A nanobody against the histidine kinase UhpB

We began with a 125-residue nanobody that lay across the β-strands of its target, the sensory histidine kinase UhpB of Enterobacteriaceae. Every structure here, and every gain or loss in binding, was computed, and none was checked by experiment.

The target sequence was: MYDSVRRLLGRLRPRQLDDLSLEQAVRSLMREMELESRGIVSHLDWRIDEPTLSEGQRVTLFRVCQEGLNNIVKHANASAVTLQGWQQDDRLMLVIEDDGCGLPPGSGQQGFGLAGMRERVKALGGTLAISCTHGTRVSVSLPLRSHHV

The starting nanobody was: EVQLVESGGGLVEAGGSLRLSCVASGLTSSINRMAWFRQVPGQEREFVSHIVVKTGITYYADSVKGRFTISRDNAKNAMYLQMNELKPDDTAVYYCAALTRPTFDPESPSSYDFWGQGTQVTVSS

Backbone model:
Amino acid sequence: MYDSVRRLLGRLRPRQLDDLSLEQAVRSLMREMELESRGIVSHLDWRIDEPTLSEGQRVTLFRVCQEGLNNIVKHANASAVTLQGWQQDDRLMLVIEDDGCGLPPGSGQQGFGLAGMRERVKALGGTLAISCTHGTRVSVSLPLRSHHV
Amino acid sequence: EVQLVESGGGLVEAGGSLRLSCVASGLTSSINRMAWFRQVPGQEREFVSHIVVKTGITYYADSVKGRFTISRDNAKNAMYLQMNELKPDDTAVYYCAALTRPTFDPESPSSYDFWGQGTQVTVSS
């Protein structure tokens, strides 16, 4: 019983969110990815009113940021990344954009991916779109009020 | 609160080059993105290029990619559009635009809050 509950909680909630706001957790994630030492210019523009977020929304947005930044570091050959979060028209918005060229041929990008995040976002009533035309642009939109109402 | 002034338009022969400039003033530290649009009389404004101010990430319409280059001089609060290999179809009024907020649709004119007066570019055949 205890091990199953502990394992579930540990797998669903990032440790960063235990003590940090979502904005602080995302800033910490960007530092841990060592973007500057990798020569990647980065900027975070965070305009989300966090008390309005559900715990599921907090976890999902963090995981999208984590996966998006991880893809940039591993695969994009990017020189810059911008991450923006805001609220508009009763929706939460998140955009991650870089100037890279997508994934190299034959890379091992298996496992958790942005496709998996699309399903988690959809479960919250939102959408996740990915455009690779001029670098990678990941766009997430979630309702501020849960669709489970 | 943000004012934009374009310059550099004019008459040029096909195959030639032209460099447009846009100088921003006012509350320029709040600018998130700057863009070039163009308009032919009787048509809607067409996206040309935009740049993310803080990171320098650039985007181009397919019709100008490889011929036009957007750049920015942060010290001068200026944005440029270097236009090479100009064609008669590039003839239009070119507008500088800026916005101070994030947007999902940076290629739409409706996303931009601030506009310059425009500068005419005419490409003769």

Residues were numbered sequentially along each chain, with no antibody scheme. In the nanobody's CDR1, N32 hydrogen-bonded to target D45 and Q84, while R33 formed a salt bridge with target E97, close to the like charge of target R137. CDR2 covered the surface around target H43, T82 and E97, and CDR3 reached across target R47, W86, M93 and R137. Two framework residues of the nanobody, Y60 and K65, met target H134. Each new design was built on the best so far, the incumbent, and compared with it.

Design 1. Our first mutation was T103Y in CDR3, where the threonine had hydrogen-bonded through its backbone to target R137. This variant's predicted binding was far weaker than the incumbent's. No reliable pose emerged, so we had no new contacts to inspect. A backbone bond needs no particular side chain, which suggested that the trouble lay in finding room for a large aromatic ring.

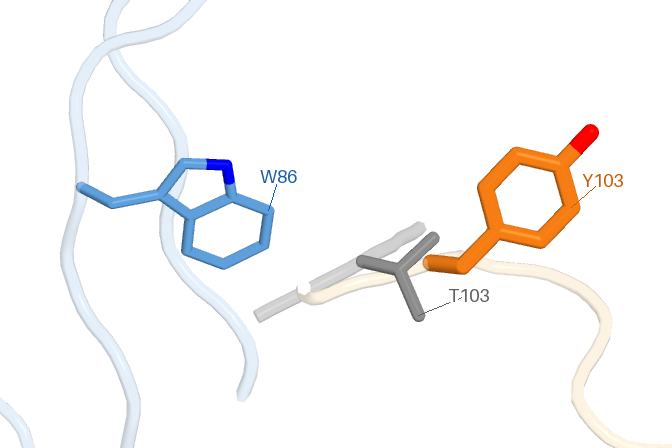
T103Y beside target W86, with the old side chain in gray, the new one in orange and target residues in blue. These views use one predicted model apiece and draw its polar contacts as dashes; the text counts only contacts that most of the models share.

Design 2. In CDR2, I57Y replaced an isoleucine that rested against target A80, V81, E97, D98 and D99. For the complex, this was predicted to be a strongly affinity-reducing change. The nanobody could no longer be placed with confidence. Isoleucine is compact and branched, and a long, flat tyrosine probably could not settle into the same space.

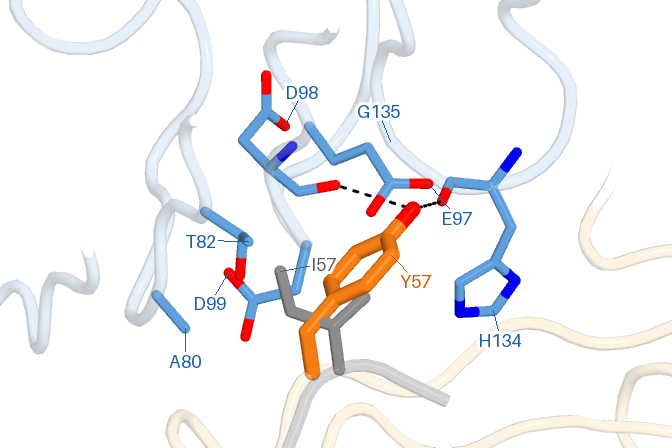
I57Y among target A80, T82, E97, D98, D99 and H134.

Design 3. T55S removed a methyl group from a CDR2 threonine that both packed against target T82 and hydrogen-bonded to it. With this mutation, the computed affinity fell. The binding pose was uncertain. Since serine retains a hydroxyl, the loss suggested that the methyl mattered too, either as packing surface or as a way of holding the hydroxyl in position.

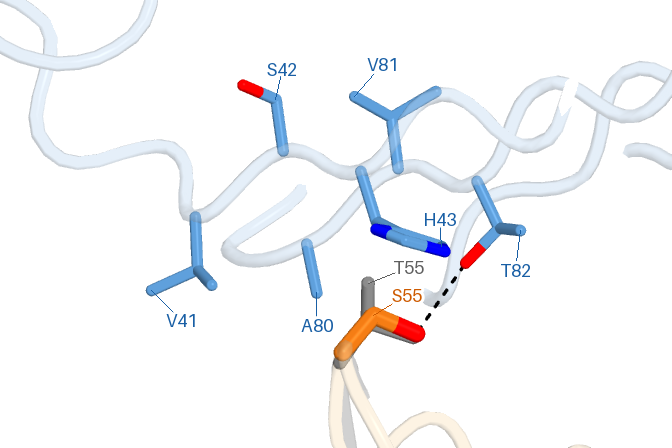
T55S near target V41, S42, H43 and T82.

Design 4. I57V shortened by one carbon the CDR2 side chain lying against target A80, V81 and the stretch from E97 to D99. The prediction for I57V: strongly affinity-reducing. There was no trustworthy pose to explain it. Valine keeps the branching and hydrophobicity of isoleucine, so this result, taken with the tyrosine, pointed to a site demanding a close match in size and shape.

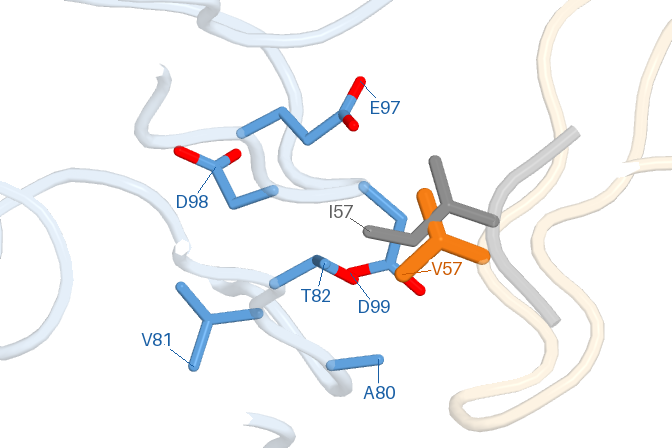
I57V with target A80, V81, E97, D98 and D99.

Design 5. T55Q put a longer polar side chain in place of the CDR2 threonine bonded to target T82. When this variant was assessed, its modelled binding was far weaker than the incumbent's. Its placement on the target was unresolved. Glutamine can make hydrogen bonds, but its amide sits farther out on a flexible chain, and presumably could not reproduce threonine's close contact.

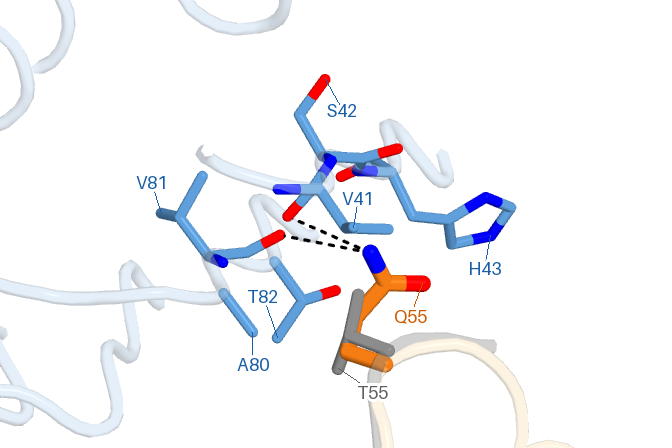
T55Q near target H43, A80, V81 and T82.

Design 6. Back in CDR3, F104L exchanged an aromatic ring for a branched aliphatic group. The phenylalanine had touched target W86, M93, V95, S139, V140 and S141. In the modelled complex, the change enhanced affinity, and this design became the incumbent. Leucine packed against only W86 and M93 of that set, and its backbone gained a hydrogen bond to target R137. The smaller side chain may have let the loop seat more comfortably, making up for the surface it gave away.

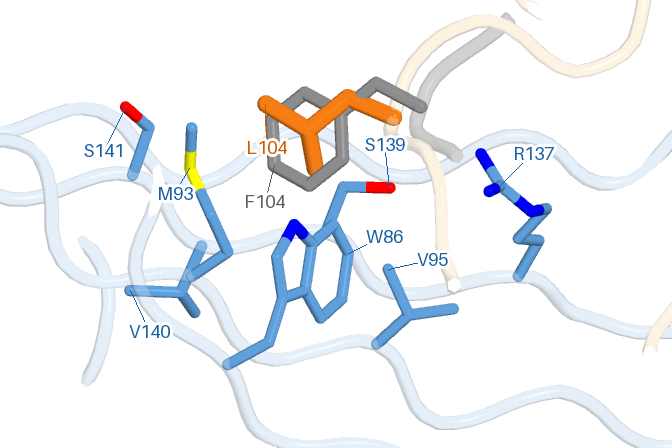
F104L against target W86, M93, V95 and R137.

Design 7. With F104L carried forward, P102V replaced the CDR3 proline that leaned on target R47, Q84 and W86. The predicted affinity fell steeply. Valine still touched target Q84 and W86 but lost R47. Elsewhere, nanobody V52 came away from target T82, while nanobody K65 gained a hydrogen bond to the backbone of target T133. Such scattered changes suggested that the rigid proline had helped to set both the loop's shape and the lie of the whole nanobody.

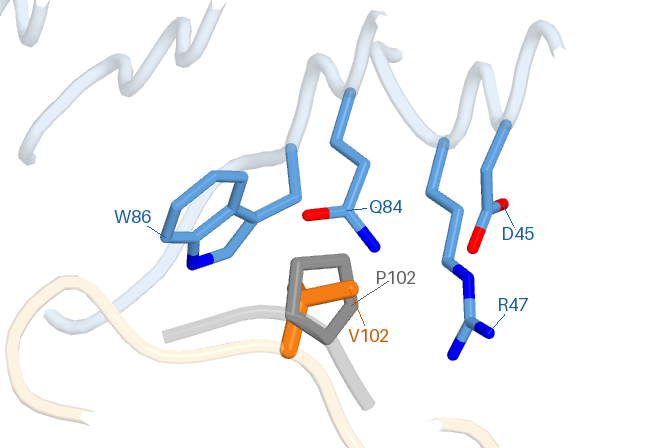
P102V with target D45, R47, Q84 and W86.

Design 8. T55M traded the CDR2 threonine's hydroxyl, a partner of target T82, for a long nonpolar side chain. The computed verdict on T55M: affinity-reducing. Methionine spread over target V41, S42, H43 and A80, but no longer engaged T82. Nanobody V52 also lost its contact with target T82, and nanobody N32 its bond to target D45. The new packing apparently could not repay those losses.

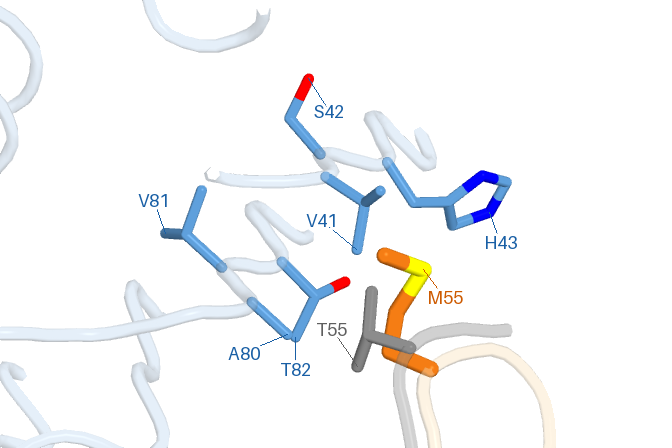
T55M alongside target V41, S42, H43, A80 and T82.

Design 9. One position earlier in CDR2, K54H replaced a lysine that lay against target H43. This variant was predicted to bind more strongly than the incumbent, and took its place. Histidine touched the same target residue, so the contacts alone did not explain the gain. Possibly a compact, mostly neutral ring suited the target's histidine better than a flexible, charged chain had.

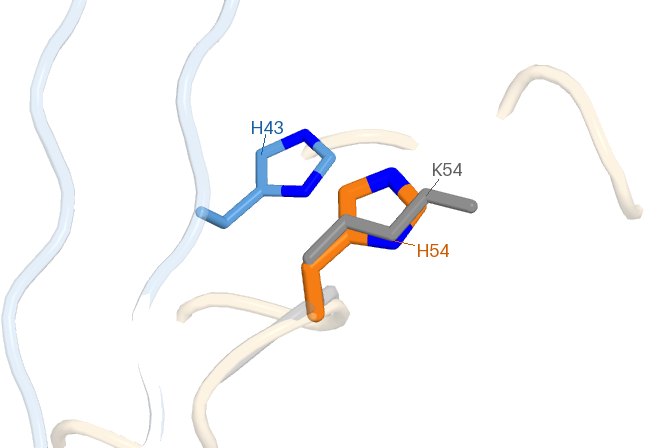
K54H next to target H43.

Design 10. The incumbent now carried F104L and K54H. P106N changed a CDR3 proline that packed against target R137. For the complex, this was computed to be an affinity-neutral change, and it was not kept. Asparagine only grazed target R137, while nanobody R33 was no longer close to that arginine's like charge. Lost packing and eased repulsion may have cancelled, or neither may have mattered much.

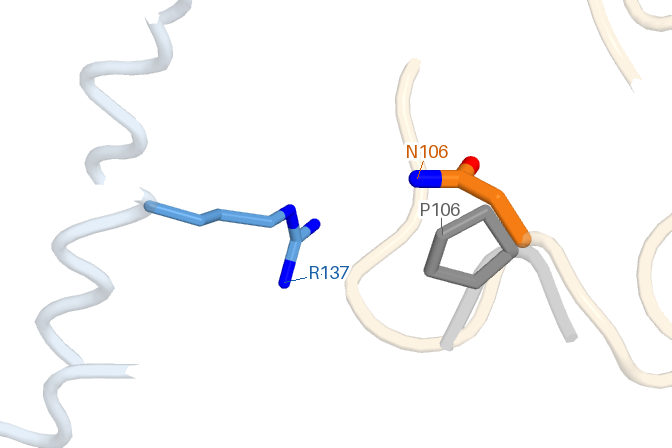
P106N beside target R137.

Design 11. T55M was now made next to the nanobody's new H54. Here the threonine touched target H43 as well as packing on T82 and bonding to it. With the mutation, predicted affinity dropped sharply. Methionine again lay over target V41, S42, H43 and A80, without the T82 bond. Nanobody N32 lost its bond to target D45, and nanobody V52 and P102 parted from target T82 and R47, respectively. The long side chain seemed to disturb the seating of all three loops.

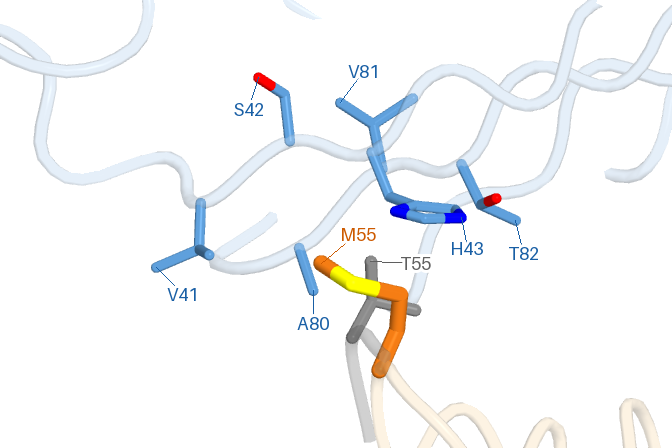
T55M with target V41, S42, H43, A80 and T82.

Design 12. T103S trimmed the CDR3 threonine whose backbone bonded to target R137. The prediction for T103S: affinity-neutral, so the incumbent stayed. Serine preserved the backbone bond. Set beside the earlier tyrosine, this suggested that the position worked mainly through its main chain, and could spare a methyl group but could not house a bulky ring.

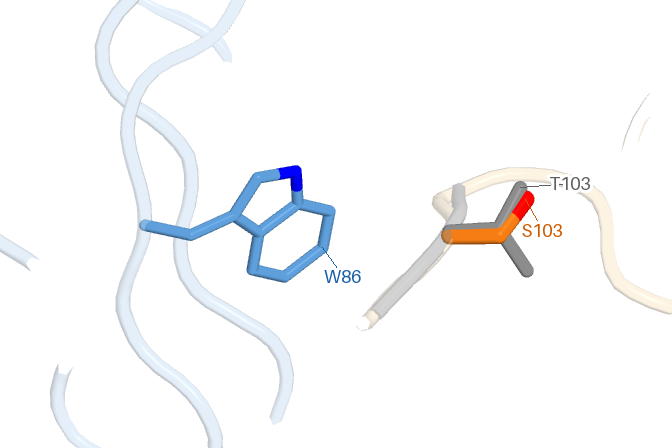
T103S near target W86.

Design 13. Y59F removed the hydroxyl from a CDR2 tyrosine that hydrogen-bonded to target E97. The variant's computed binding was weaker than the incumbent's. The phenylalanine ring still rested on target E97 but had no way to make the bond. A carboxylate is a good hydrogen-bond acceptor, and nonpolar contact was probably a poor substitute for a donor.

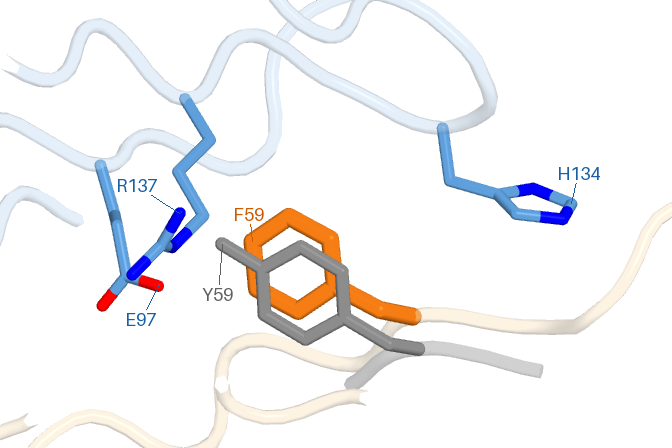
Y59F with target E97, H134 and R137.

Design 14. T55Y brought an aromatic side chain to the CDR2 position where threonine touched target H43 and bonded to target T82. In the complex, this was predicted to reduce affinity greatly. No dependable binding arrangement was found. Tyrosine carries its hydroxyl far from the backbone, and together with serine, glutamine and methionine, it suggested that the site needed threonine's combination of short reach, branching and a hydroxyl.

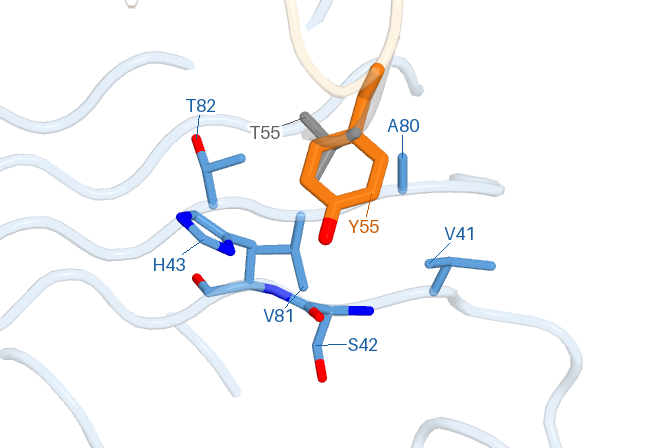
T55Y among target V41, S42, H43 and T82.

Design 15. In CDR1, N32L swapped the asparagine that hydrogen-bonded to target D45 and Q84 for a nonpolar residue of similar size. The predicted affinity rose, giving us a new incumbent. Leucine itself only brushed target D45, R47 and Q84. However, nanobody R33 gained a hydrogen bond to target Q84, and nanobody T55 gained packing against target S42. The benefit was therefore probably indirect, with the asparagine's departure perhaps freeing target Q84 for the neighbouring arginine.

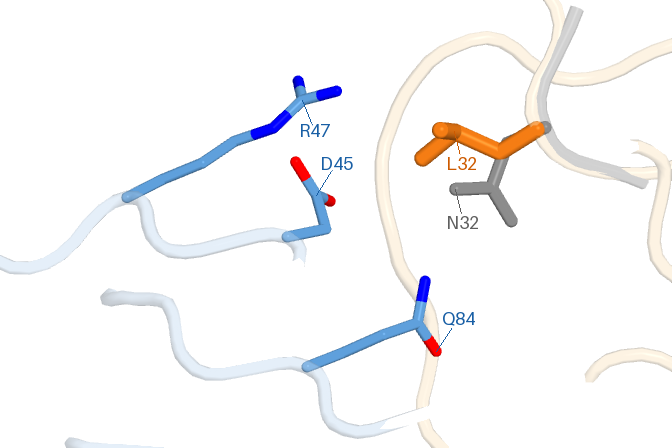
N32L facing target D45, R47 and Q84.

Design 16. With N32L in place, Y59F again took the hydroxyl from the CDR2 tyrosine bonded to target E97. The computed verdict on Y59F: affinity-reducing, and the incumbent stood. Phenylalanine lay against target E97 without a hydrogen bond. Nanobody R33 also lost its bond to target Q84, and nanobody T55 its contact with target S42. The hydroxyl thus appeared useful in both backgrounds, and here it may have helped to hold other contacts in register.

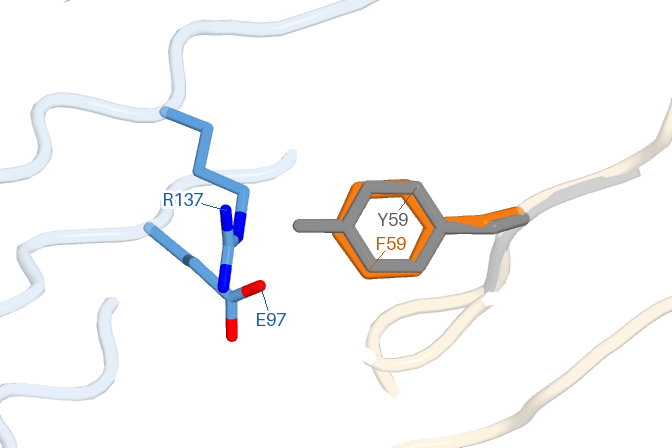
Y59F beside target E97 and R137.

The best overall was design 15, which carried N32L, K54H and F104L. Its interface was modelled with confidence, and it was predicted to bind far better than the starting nanobody.

Its sequence was: EVQLVESGGGLVEAGGSLRLSCVASGLTSSILRMAWFRQVPGQEREFVSHIVVHTGITYYADSVKGRFTISRDNAKNAMYLQMNELKPDDTAVYYCAALTRPTLDPESPSSYDFWGQGTQVTVSS

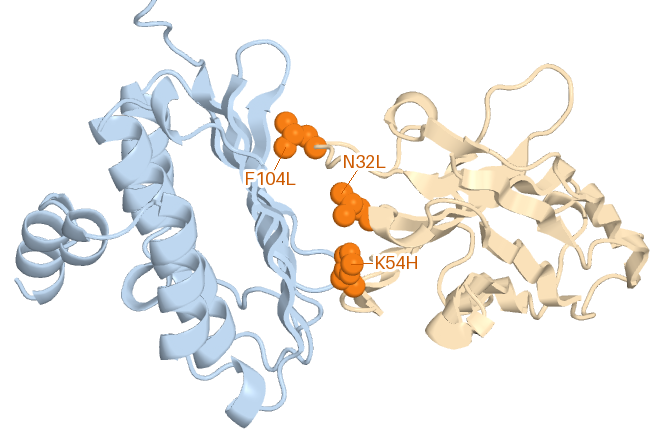
The whole final complex, with the target in pale blue, the nanobody in pale orange and the side chains that differ from the start as orange spheres.

So what did this target want from a binder? In CDR2, the predictions favored a precise fit: threonine at 55 to bond with target T82, isoleucine at 57 against target A80, V81 and E97 to D99, and tyrosine at 59 to offer target E97 a hydroxyl. Histidine was preferred to lysine at 54, beside target H43. In CDR1 they favored leucine over asparagine at 32, with nanobody R33 engaging target Q84 and E97, although that arginine was never itself varied.

In CDR3, they favored proline at 102 against target R47 and W86, a small residue at 103, and leucine over phenylalanine at 104 against target W86 and M93, with the loop's backbone bonding to target R47 and R137. Nanobody position 106 accepted either proline or asparagine. The changes to avoid, by these predictions, were tyrosine at 55, 57 or 103, longer side chains at 55, valine at 102, and even the small trims that took a carbon from 55 or 57 or the hydroxyl from 59.